Nanobody design against HpaR

The target was the homoprotocatechuate degradation operon regulator HpaR from Bordetella genomosp. 13.

Target sequence: MREGLRAFSRSLPMTLLRAREAVMGRFRVILRDHGLTEQQWRVLRALNASSEPMRASELSDRTFISMPSLSRLLKTLEARGAIERAAHQDDLRVAQLSISKGGKDLVAIVGPLTEDTYGEITALVGAEELEQLQRLLNHVTASLGLPR

Starting nanobody, numbered sequentially along the chain: QVQLVESGGGLVQAGGSLRLSCAVSGRIFSVAILGWFRQAPGKEREFVATIRGLSGSTLYADSVKGRFTISRDTAKNMVFLQMNSLKIEDTALYYCAVNPRFLADEVDPASEFKYWGQGTQVTVSS

This is the structural model for those sequences.
């Protein structure tokens, strides 16, 4: 035990991944039906929650999307009219990103469907169990810190 | 559910004009991809025109470019097809359709459209 690897079933990163996949698998049905990827949805959710325009680097940090992947995502979202790009007030070379009116409408349609999915997950797992899980996950994050 | 109701079909002489309308139920109208397709007897359903709800960008089949215009009235949840310089080969049953996959890259295959109207007949005579 001490001299070898723990069992694969006891790998914490794999346990977290399996739990994430079980949860996200239910949301992916909604997203696929609307032609959205998980990463596109994360970007739209992050921008929709923000009262201020956001730099791409800040968005990358908040969404856990690499800058190369985010750059491609932002081009698509902008071309489709879901987000807007503007020059930074203090530096015209720095672009700032915000959700467009169309992007807000998109979130208003998909968001309630994702909330229904949360209700289904809660019914299957249990409200007390999910609350405890949230507390434990927050504790793990606070204890270990987030990478940059 | 999304409901679509087409209107405005009819008989028209070659070289004439006709405007098709489609009422689309629901909030999806403002963000979805909206399209017109047509099917002549004995032929496959073919793409005519689409408009993206989010951006307003349009795409047309080569056979109708310059003659047909897709447009929308978001306040009335209506999509239109203005058909000018009509030809006998434009005779078909015209369908309104909705693709709920808002950010789809390509929007012209009929297989991408989930919701369809009943169709309205357009007949072009010589």
């Amino acid at each position: 035990m001490r001299e070898g690897l723990r069992a694969f079933s006891r790998s914490l990163p794999m346990t977290l991944l399996r739990a994430r996949e079980a949860v996200m698998g239910r949301f992916r049905v909604i997203l696929r039906d609307h032609g959205l990827t998980e990463q596109q949805w994360r970007v739209l959710r992050a921008l929709n929650a923000s009262s201020e325009p956001m730099r791409a680097s800040e968005l990358s940090d908040r969404t856990f999307i690499s800058m190369p992947s985010l750059s491609r995502l932002l081009k698509t979202l902008e071309a489709r009219g879901a987000i807007e790009r503007a020059a930074h007030q203090d530096d015209l070379r720095v672009a700032q990103l915000s959700i467009s009116k169309g992007g807000k409408d998109l979130v208003a349609i998909v968001g309630p469907l994702t909330e229904d999915t949360y209700g289904e997950i809660t019914a299957l797992v249990g409200a007390e169990e999910l609350e405890q899980l949230q507390r434990l996950l927050n504790h793990v994050t606070a204890s270990l810190g987030l990478p940059r | 559910q999304v409901q679509l109701v087409e209107s405005g079909g009819g008989l028209v002489q070659a070289g004439g004009s006709l405007r098709l309308s489609c009422a689309v139920s629901g909030r999806i109208f403002s963000v979805a991809i909206l399209g017109w397709f047509r099917q002549a007897p004995g032929k496959e359903r073919e793409f005519v025109a689409t408009i993206r709800g989010l951006s307003g960008s349009t795409l047309y089949a080569d056979s109708v470019k310059g003659r047909f215009t897709i447009s929308r009235d978001t306040a009335k949840n209506m999509v239109f097809l203005q058909m000018n310089s009509l030809k006998i080969e434009d005779t078909a049953l015209y369908y309104c359709a909705v693709n709920p996959r808002f950010l789809a890259d390509e929007v012209d295959p009929a297989s991408e459209f989930k919701y369809w109207g009943q169709g309205t007949q357009v007949t072009v005579s010589s």

Every structure and binding outcome described here was predicted by computation, not measured.

Step 1 was Pro100Ile + Val107Pro, both in the nanobody's CDR3. Pro100 grazed target Asp33 and His34, while Val107 had no stable contact. The variant greatly underperformed the starting design in silico and could not be placed reliably on the target. Moving a proline changes backbone freedom at both positions and may have reshaped the loop, but neither replacement could be blamed individually.

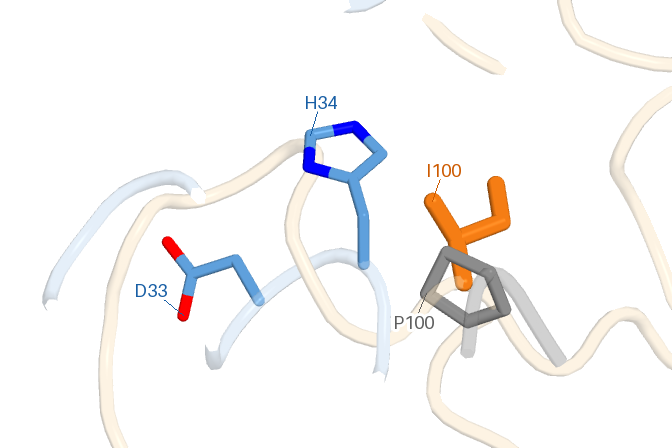
Pro100Ile overlaid on the earlier pose near target Asp33 and His34, with the old side chain gray, the new one orange and target residues blue. Dashes in these pictures mark polar contacts in a single prediction; some don't hold up in repeat predictions, and the text doesn't count them.

Step 2 tried Ile28Ala + Arg101Ser. In CDR1, Ile28 lightly touched target Ile109, and in CDR3, Arg101 lay against target His34 and Gly35. Computed binding fell sharply, leaving no dependable pose. Both replacements shortened a side chain, so lost contact surface was a plausible cause.

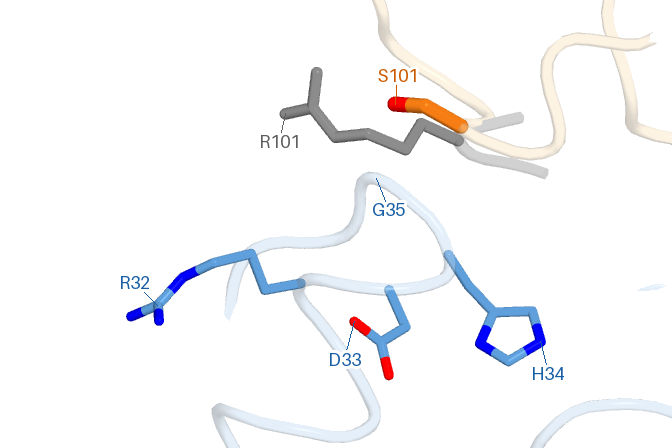
Arg101Ser with target Arg32, Asp33, His34 and Gly35.

Step 3 made the single replacement Leu54Tyr in CDR2, where the leucine rested on target Gly102. It was predicted to be strongly deleterious, and the complex became uncertain. A helix glycine lets a partner approach the backbone closely, and a long, rigid aromatic side chain probably did not fit the space that leucine occupied.

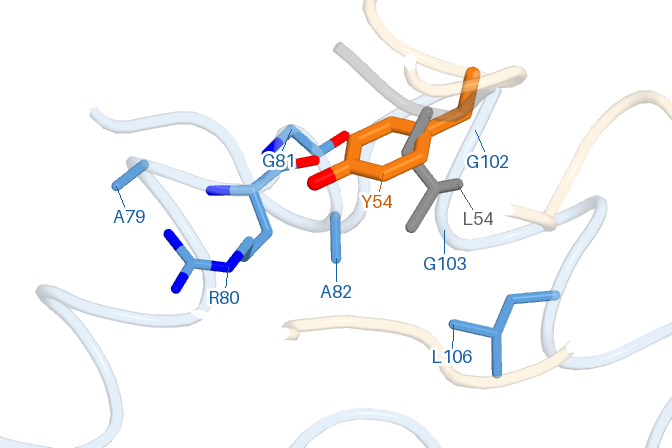
Leu54Tyr overlaid on the earlier pose, among target residues including Arg80, Gly81, Gly102 and Leu106.

Step 4 combined Ser30His + Ala110Glu. Ser30 in CDR1 brushed target Asp105, and Ala110 in CDR3 made no lasting contact. The pair outperformed the starting design in silico and became the working design. His30 still only brushed Asp105, and Glu110 stayed out of contact. Elsewhere, nanobody Arg27 gained contacts with target Asp105 and Ala108, and nanobody Ser55 with target Arg80. That suggested a small adjustment in how the loops sat, though which replacement caused it was unknown.

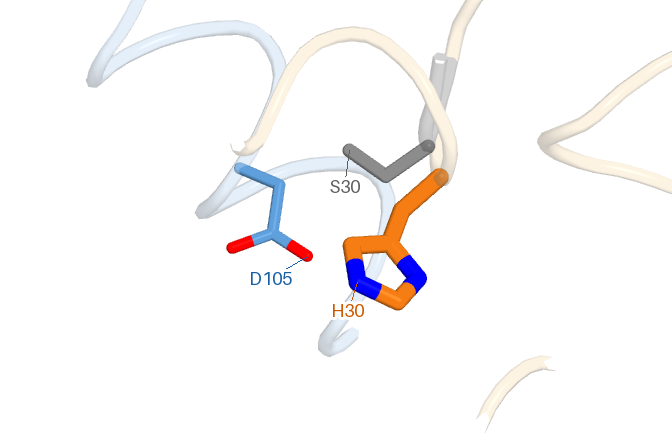
Ser30His beside target Asp105.

Step 5 tested Leu54Met + Arg101Leu, changing the nanobody residues that covered target Gly102 and target His34 and Gly35, respectively. Computed binding dropped far below that of the working design, with no credible placement. Methionine lacks leucine's compact branched shape, and leucine lacks arginine's reach and polar tip. Either difference could have mattered.

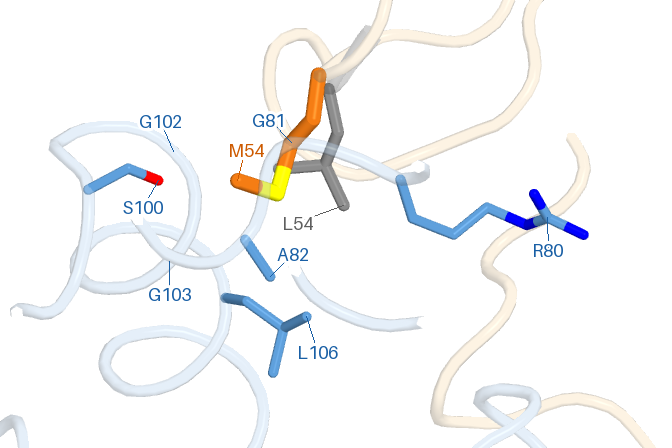
Leu54Met overlaid on the earlier pose, near target Arg80, Gly81, Gly102 and Leu106.

Step 6 was Arg101Phe + Leu103Ile in CDR3. Arg101 met target His34 and Gly35, while Leu103 nestled among target Leu36, Gln40, Leu77, Arg80 and Leu106. The prediction was strongly deleterious, and the binding mode was unresolved. Isoleucine is as hydrophobic as leucine but branches next to the backbone, which might suit such an enclosed site poorly. Its effect could not be separated from that of the phenylalanine.

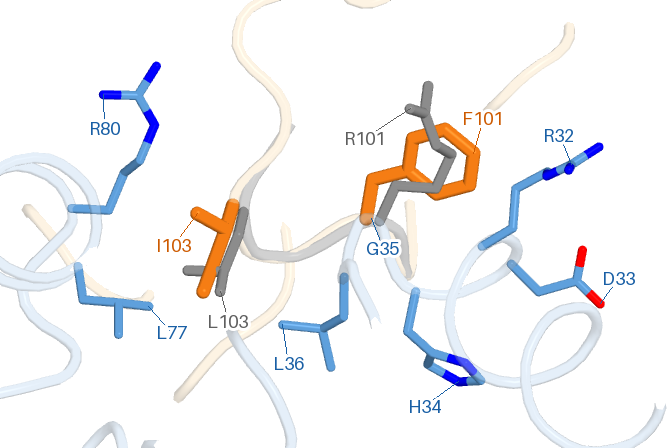
Arg101Phe + Leu103Ile with target His34, Gly35, Leu36, Leu77 and Arg80.

Step 7 paired Phe29Ile + Pro100Ile. Phe29 in CDR1 had no persistent target contact, and Pro100 skimmed target Asp33 and His34. This variant underperformed by a wide margin in silico and yielded no trustworthy complex. So little direct contact was at stake that a change in loop structure seemed likelier than a lost interaction. A phenylalanine at this point in CDR1 often supports the loop from within.

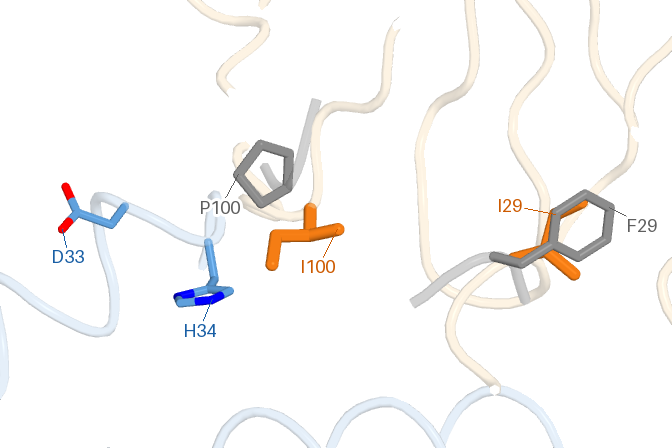
Phe29Ile + Pro100Ile overlaid on the earlier pose, with target Asp33 and His34.

Step 8 made the conservative replacements Ile28Val + Asp105Glu. Ile28 was at the edge of target Ile109. Nanobody Asp105, in CDR3, had formed a salt bridge with target Arg80 at the start but touched it only lightly in the working design. The pair was predicted to be neutral and was not kept. Val28 and Glu105 made the same faint contacts, consistent with peripheral positions tolerating a small change in length when their chemistry is preserved.

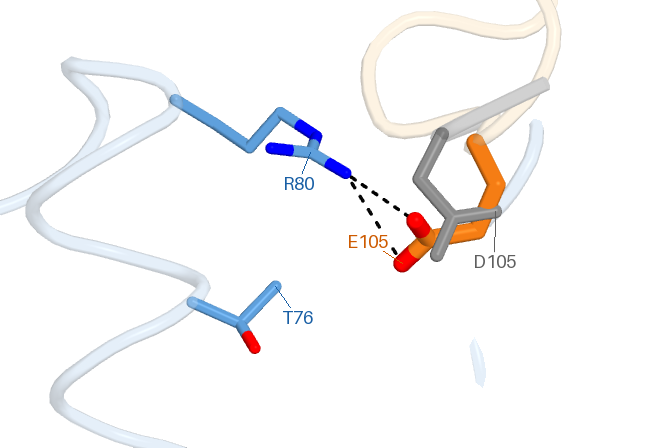
Nanobody Asp105Glu near target Thr76 and Arg80.

Step 9 introduced Ser55Asp + Leu103Tyr. Ser55 in CDR2 leaned on target Arg80, which also lined the site around Leu103 together with Leu36, Gln40, Leu77 and Leu106. Computed binding went down steeply, and no reliable pose emerged. An aspartate near arginine might look attractive, but any benefit was not enough. Tyrosine may have been too bulky for the leucine site, although the pairing left this unproven.

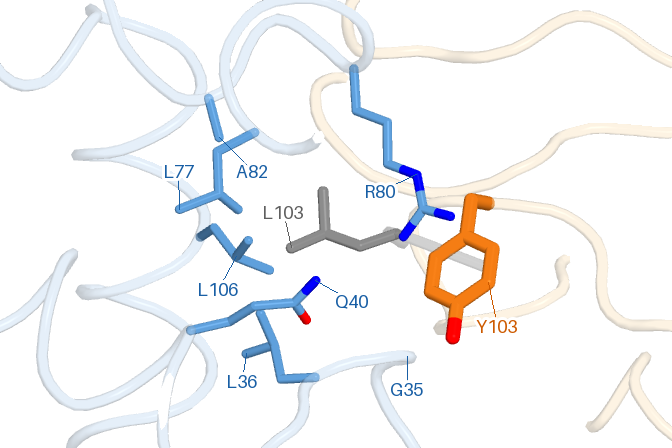
Leu103Tyr among target Leu36, Gln40, Leu77, Arg80 and Leu106.

Step 10 tested Pro100Ile alone, again replacing the proline that grazed target Asp33 and His34. It was predicted to be beneficial and joined the working design. Ile100 made firm contact with His34, and nanobody Phe102 now also reached target Val110. The branched hydrophobic side chain probably covered the histidine ring better and let the loop settle. Step 7 differed from this variant only by Phe29Ile, which implicated that replacement in the earlier loss. Val107Pro became the suspect in step 1, less securely because the background differed.

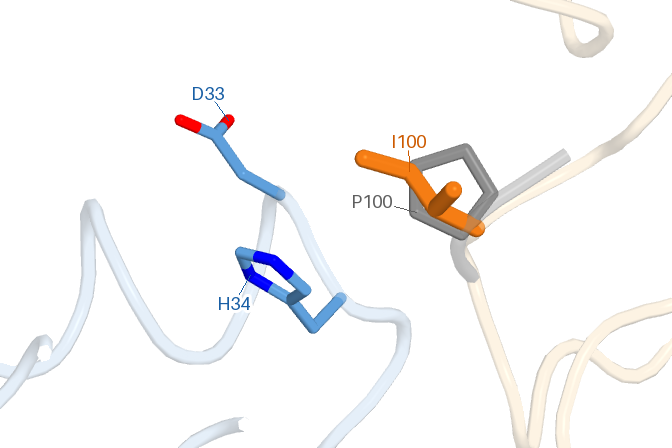
Pro100Ile beside target Asp33 and His34.

Step 11 was Asn99Ser + Pro109Arg, at CDR3 positions with no consistent target contact. Computed binding went up, and both replacements were carried forward. Neither new residue engaged the target, and nanobody Ile28 lost contact with target Ile109. The contacts did not explain the gain, which may have come from the loop's conformation.

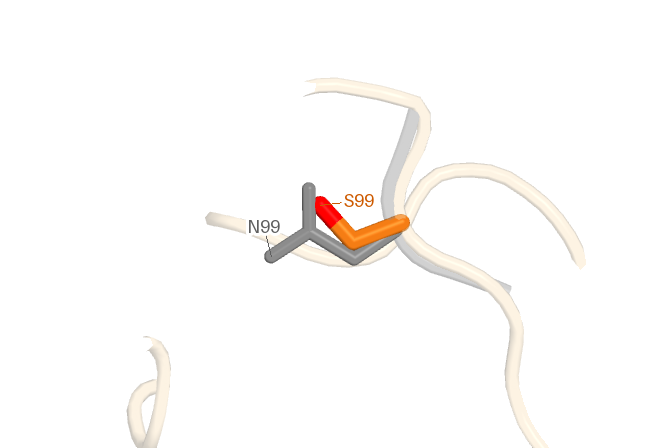
Asn99Ser, with no target residue close enough to be drawn.

Step 12 tried Ser55Gly + Leu103Lys. Ser55 contacted target Arg80, and Leu103 sat against target Leu36, Gln40, Arg80 and Leu106. The variant fell far short of the working design in silico, with its position on the target undetermined. Lysine would bring a positive charge into a partly hydrophobic site beside an arginine, a likely penalty. Glycine also removed the serine contact and could have loosened CDR2.

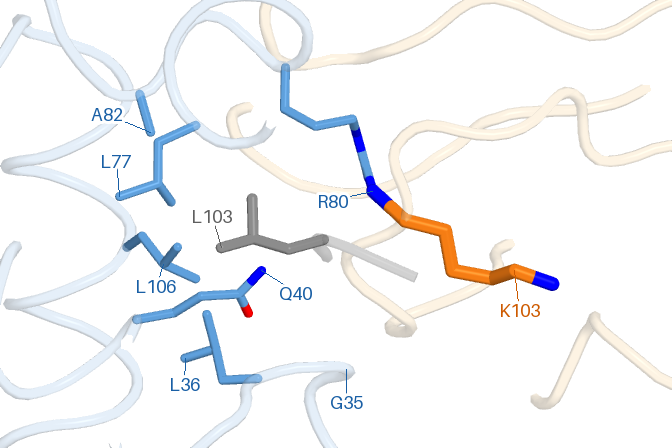
Leu103Lys among target Leu36, Gln40, Leu77, Arg80 and Leu106.

Step 13 combined Leu54Gln + Arg101His. By now Leu54 covered target Gly81 as well as Gly102, and Arg101 hydrogen-bonded to the backbone of target Arg32 while lying along His34 and Gly35. The replacements were predicted to be highly deleterious and gave no convincing complex. Histidine was probably too short to keep the hydrogen bond, and glutamine put a polar group where leucine had provided nonpolar cover. Their separate costs were unknown.

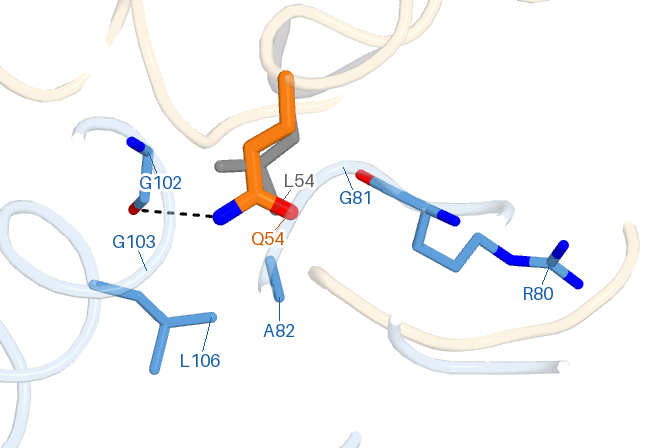
Leu54Gln near target Arg80, Gly81, Gly102 and Leu106.

Step 14 changed His30Asn + Ile100Phe. His30 had only a glancing contact with target Asp105, whereas Ile100 pressed against target His34. Computed binding declined greatly, and the nanobody could no longer be placed with confidence. A phenyl ring may have crowded the spot that isoleucine fitted, though a contribution from Asn30 could not be excluded.

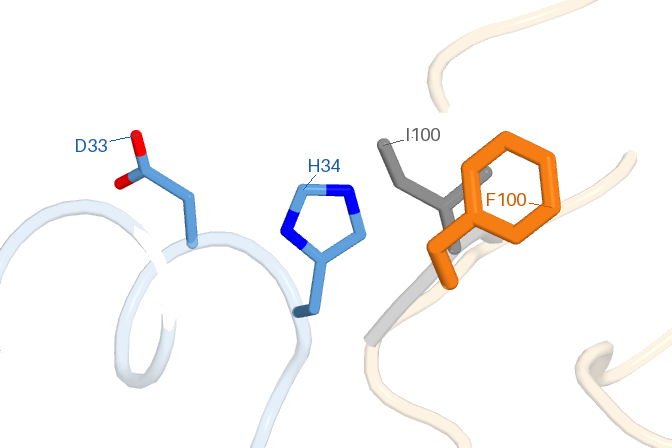
Ile100Phe overlaid on the earlier pose, next to target Asp33 and His34.

Step 15 was Val31Tyr + Phe102Leu. Val31 in CDR1 lay on target Asp105 and Leu106. Phe102 in CDR3 contacted target His34, Leu106, Ile109 and Val110, and its backbone hydrogen-bonded to that of His34. The pair severely underperformed in silico, without a well-defined pose. Both positions bordered the same helix, so leucine may have underfilled the hydrophobic patch, tyrosine may have crowded its edge, or both.

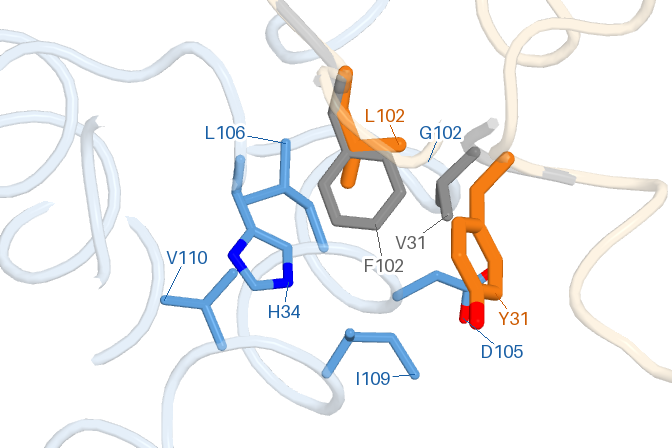
Val31Tyr + Phe102Leu with target His34, Asp105, Leu106, Ile109 and Val110.

Step 16 tested Ile100Arg + Arg101Phe. Both old residues contacted target His34, and Arg101 also met Gly35 and bonded to the Arg32 backbone. Computed binding went down, though a pose was retained. Arg100 only skimmed target Asp33, His34 and Gly35. Phe101 rested on those same residues but could not make the hydrogen bond, and nanobody Arg27 gained contact with target Ala108. Looser contact at 100 and the missing bond were both plausible costs. Since Phe101 could be accommodated here, suspicion for step 6 shifted somewhat toward Leu103Ile.

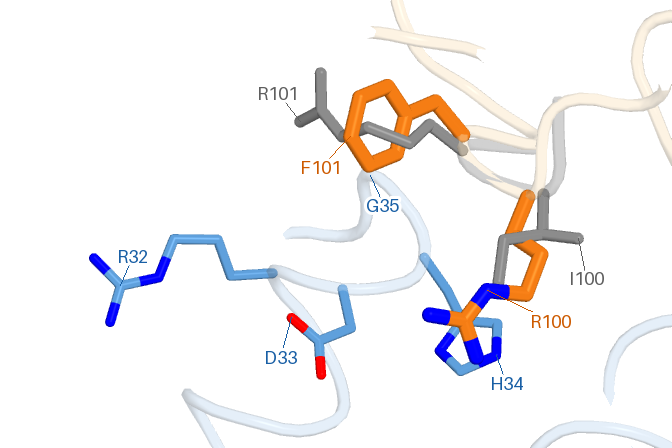
Ile100Arg + Arg101Phe with target Arg32, Asp33, His34 and Gly35.

Step 17 made Phe102Trp + Asp105Pro. Phe102 occupied the patch formed by target His34, Leu106, Ile109 and Val110, and nanobody Asp105 was again in a salt bridge with target Arg80. The pair was predicted to be strongly deleterious. Trp102 kept the phenylalanine's contacts and backbone hydrogen bond, but Pro105 hardly reached Arg80. Nanobody Val31 lost contact with target Leu106, while Arg27 gained a salt bridge with target Asp105. The lost pairing with Arg80, a proline constraint on the loop or displacement by the larger ring could each have contributed.

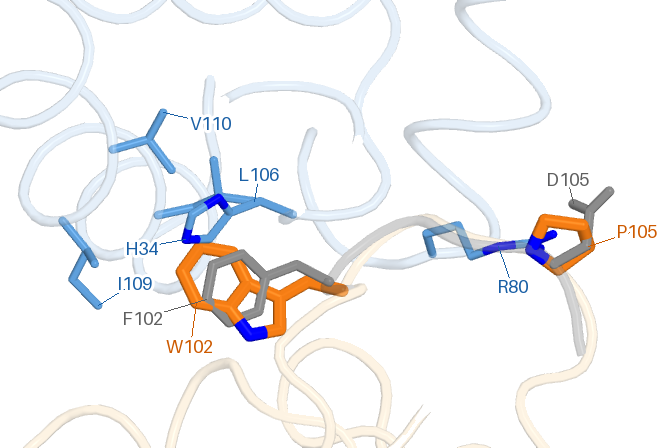
Phe102Trp + Asp105Pro with target His34, Arg80, Leu106, Ile109 and Val110.

The best design was the one reached in step 11, carrying Ser30His + Asn99Ser + Pro100Ile + Pro109Arg + Ala110Glu. It far outperformed the starting nanobody in silico, and its interface was predicted with confidence.

Final sequence: QVQLVESGGGLVQAGGSLRLSCAVSGRIFHVAILGWFRQAPGKEREFVATIRGLSGSTLYADSVKGRFTISRDTAKNMVFLQMNSLKIEDTALYYCAVSIRFLADEVDRESEFKYWGQGTQVTVSS

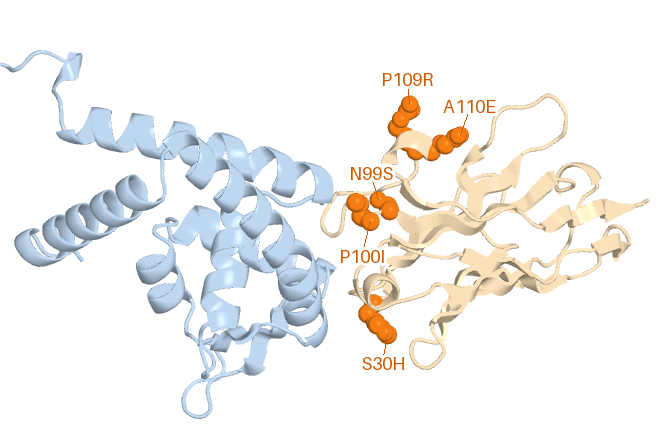
The whole final complex, with the target pale blue, the nanobody pale orange and side chains that differ from the start as orange spheres.

The predictions favored a binder whose CDR3 followed the target's helix end and loop from Arg32 to Leu36. Backbone hydrogen bonds joined nanobody Phe102 to target His34 and nanobody Ala104 to target Gly35. The preferred side chains were a branched hydrophobic isoleucine at 100 against His34, an arginine at 101 reaching the Arg32 backbone, a phenylalanine at 102 on Leu106, Ile109 and Val110, and a leucine at 103 between Leu36, Gln40, Arg80 and Leu106. Around this core, they favored an acidic residue at nanobody 105 and a serine at 55 for target Arg80, a leucine at 54 over target Gly81 and Gly102, and a compact valine at 31 against target Asp105 and Leu106.

The predictions argued against tyrosine at nanobody 54 and against replacing Phe29 with isoleucine, despite its lack of target contact. Variants that altered 31, 101, 102 or 103, or put proline at 105 or 107, also lost computed binding, although all those replacements came in pairs and the individual preferences remained inferences. Overall, the models favored preserving the central side chains and exploring the margins and supporting positions of the loops, where the predicted gains arose.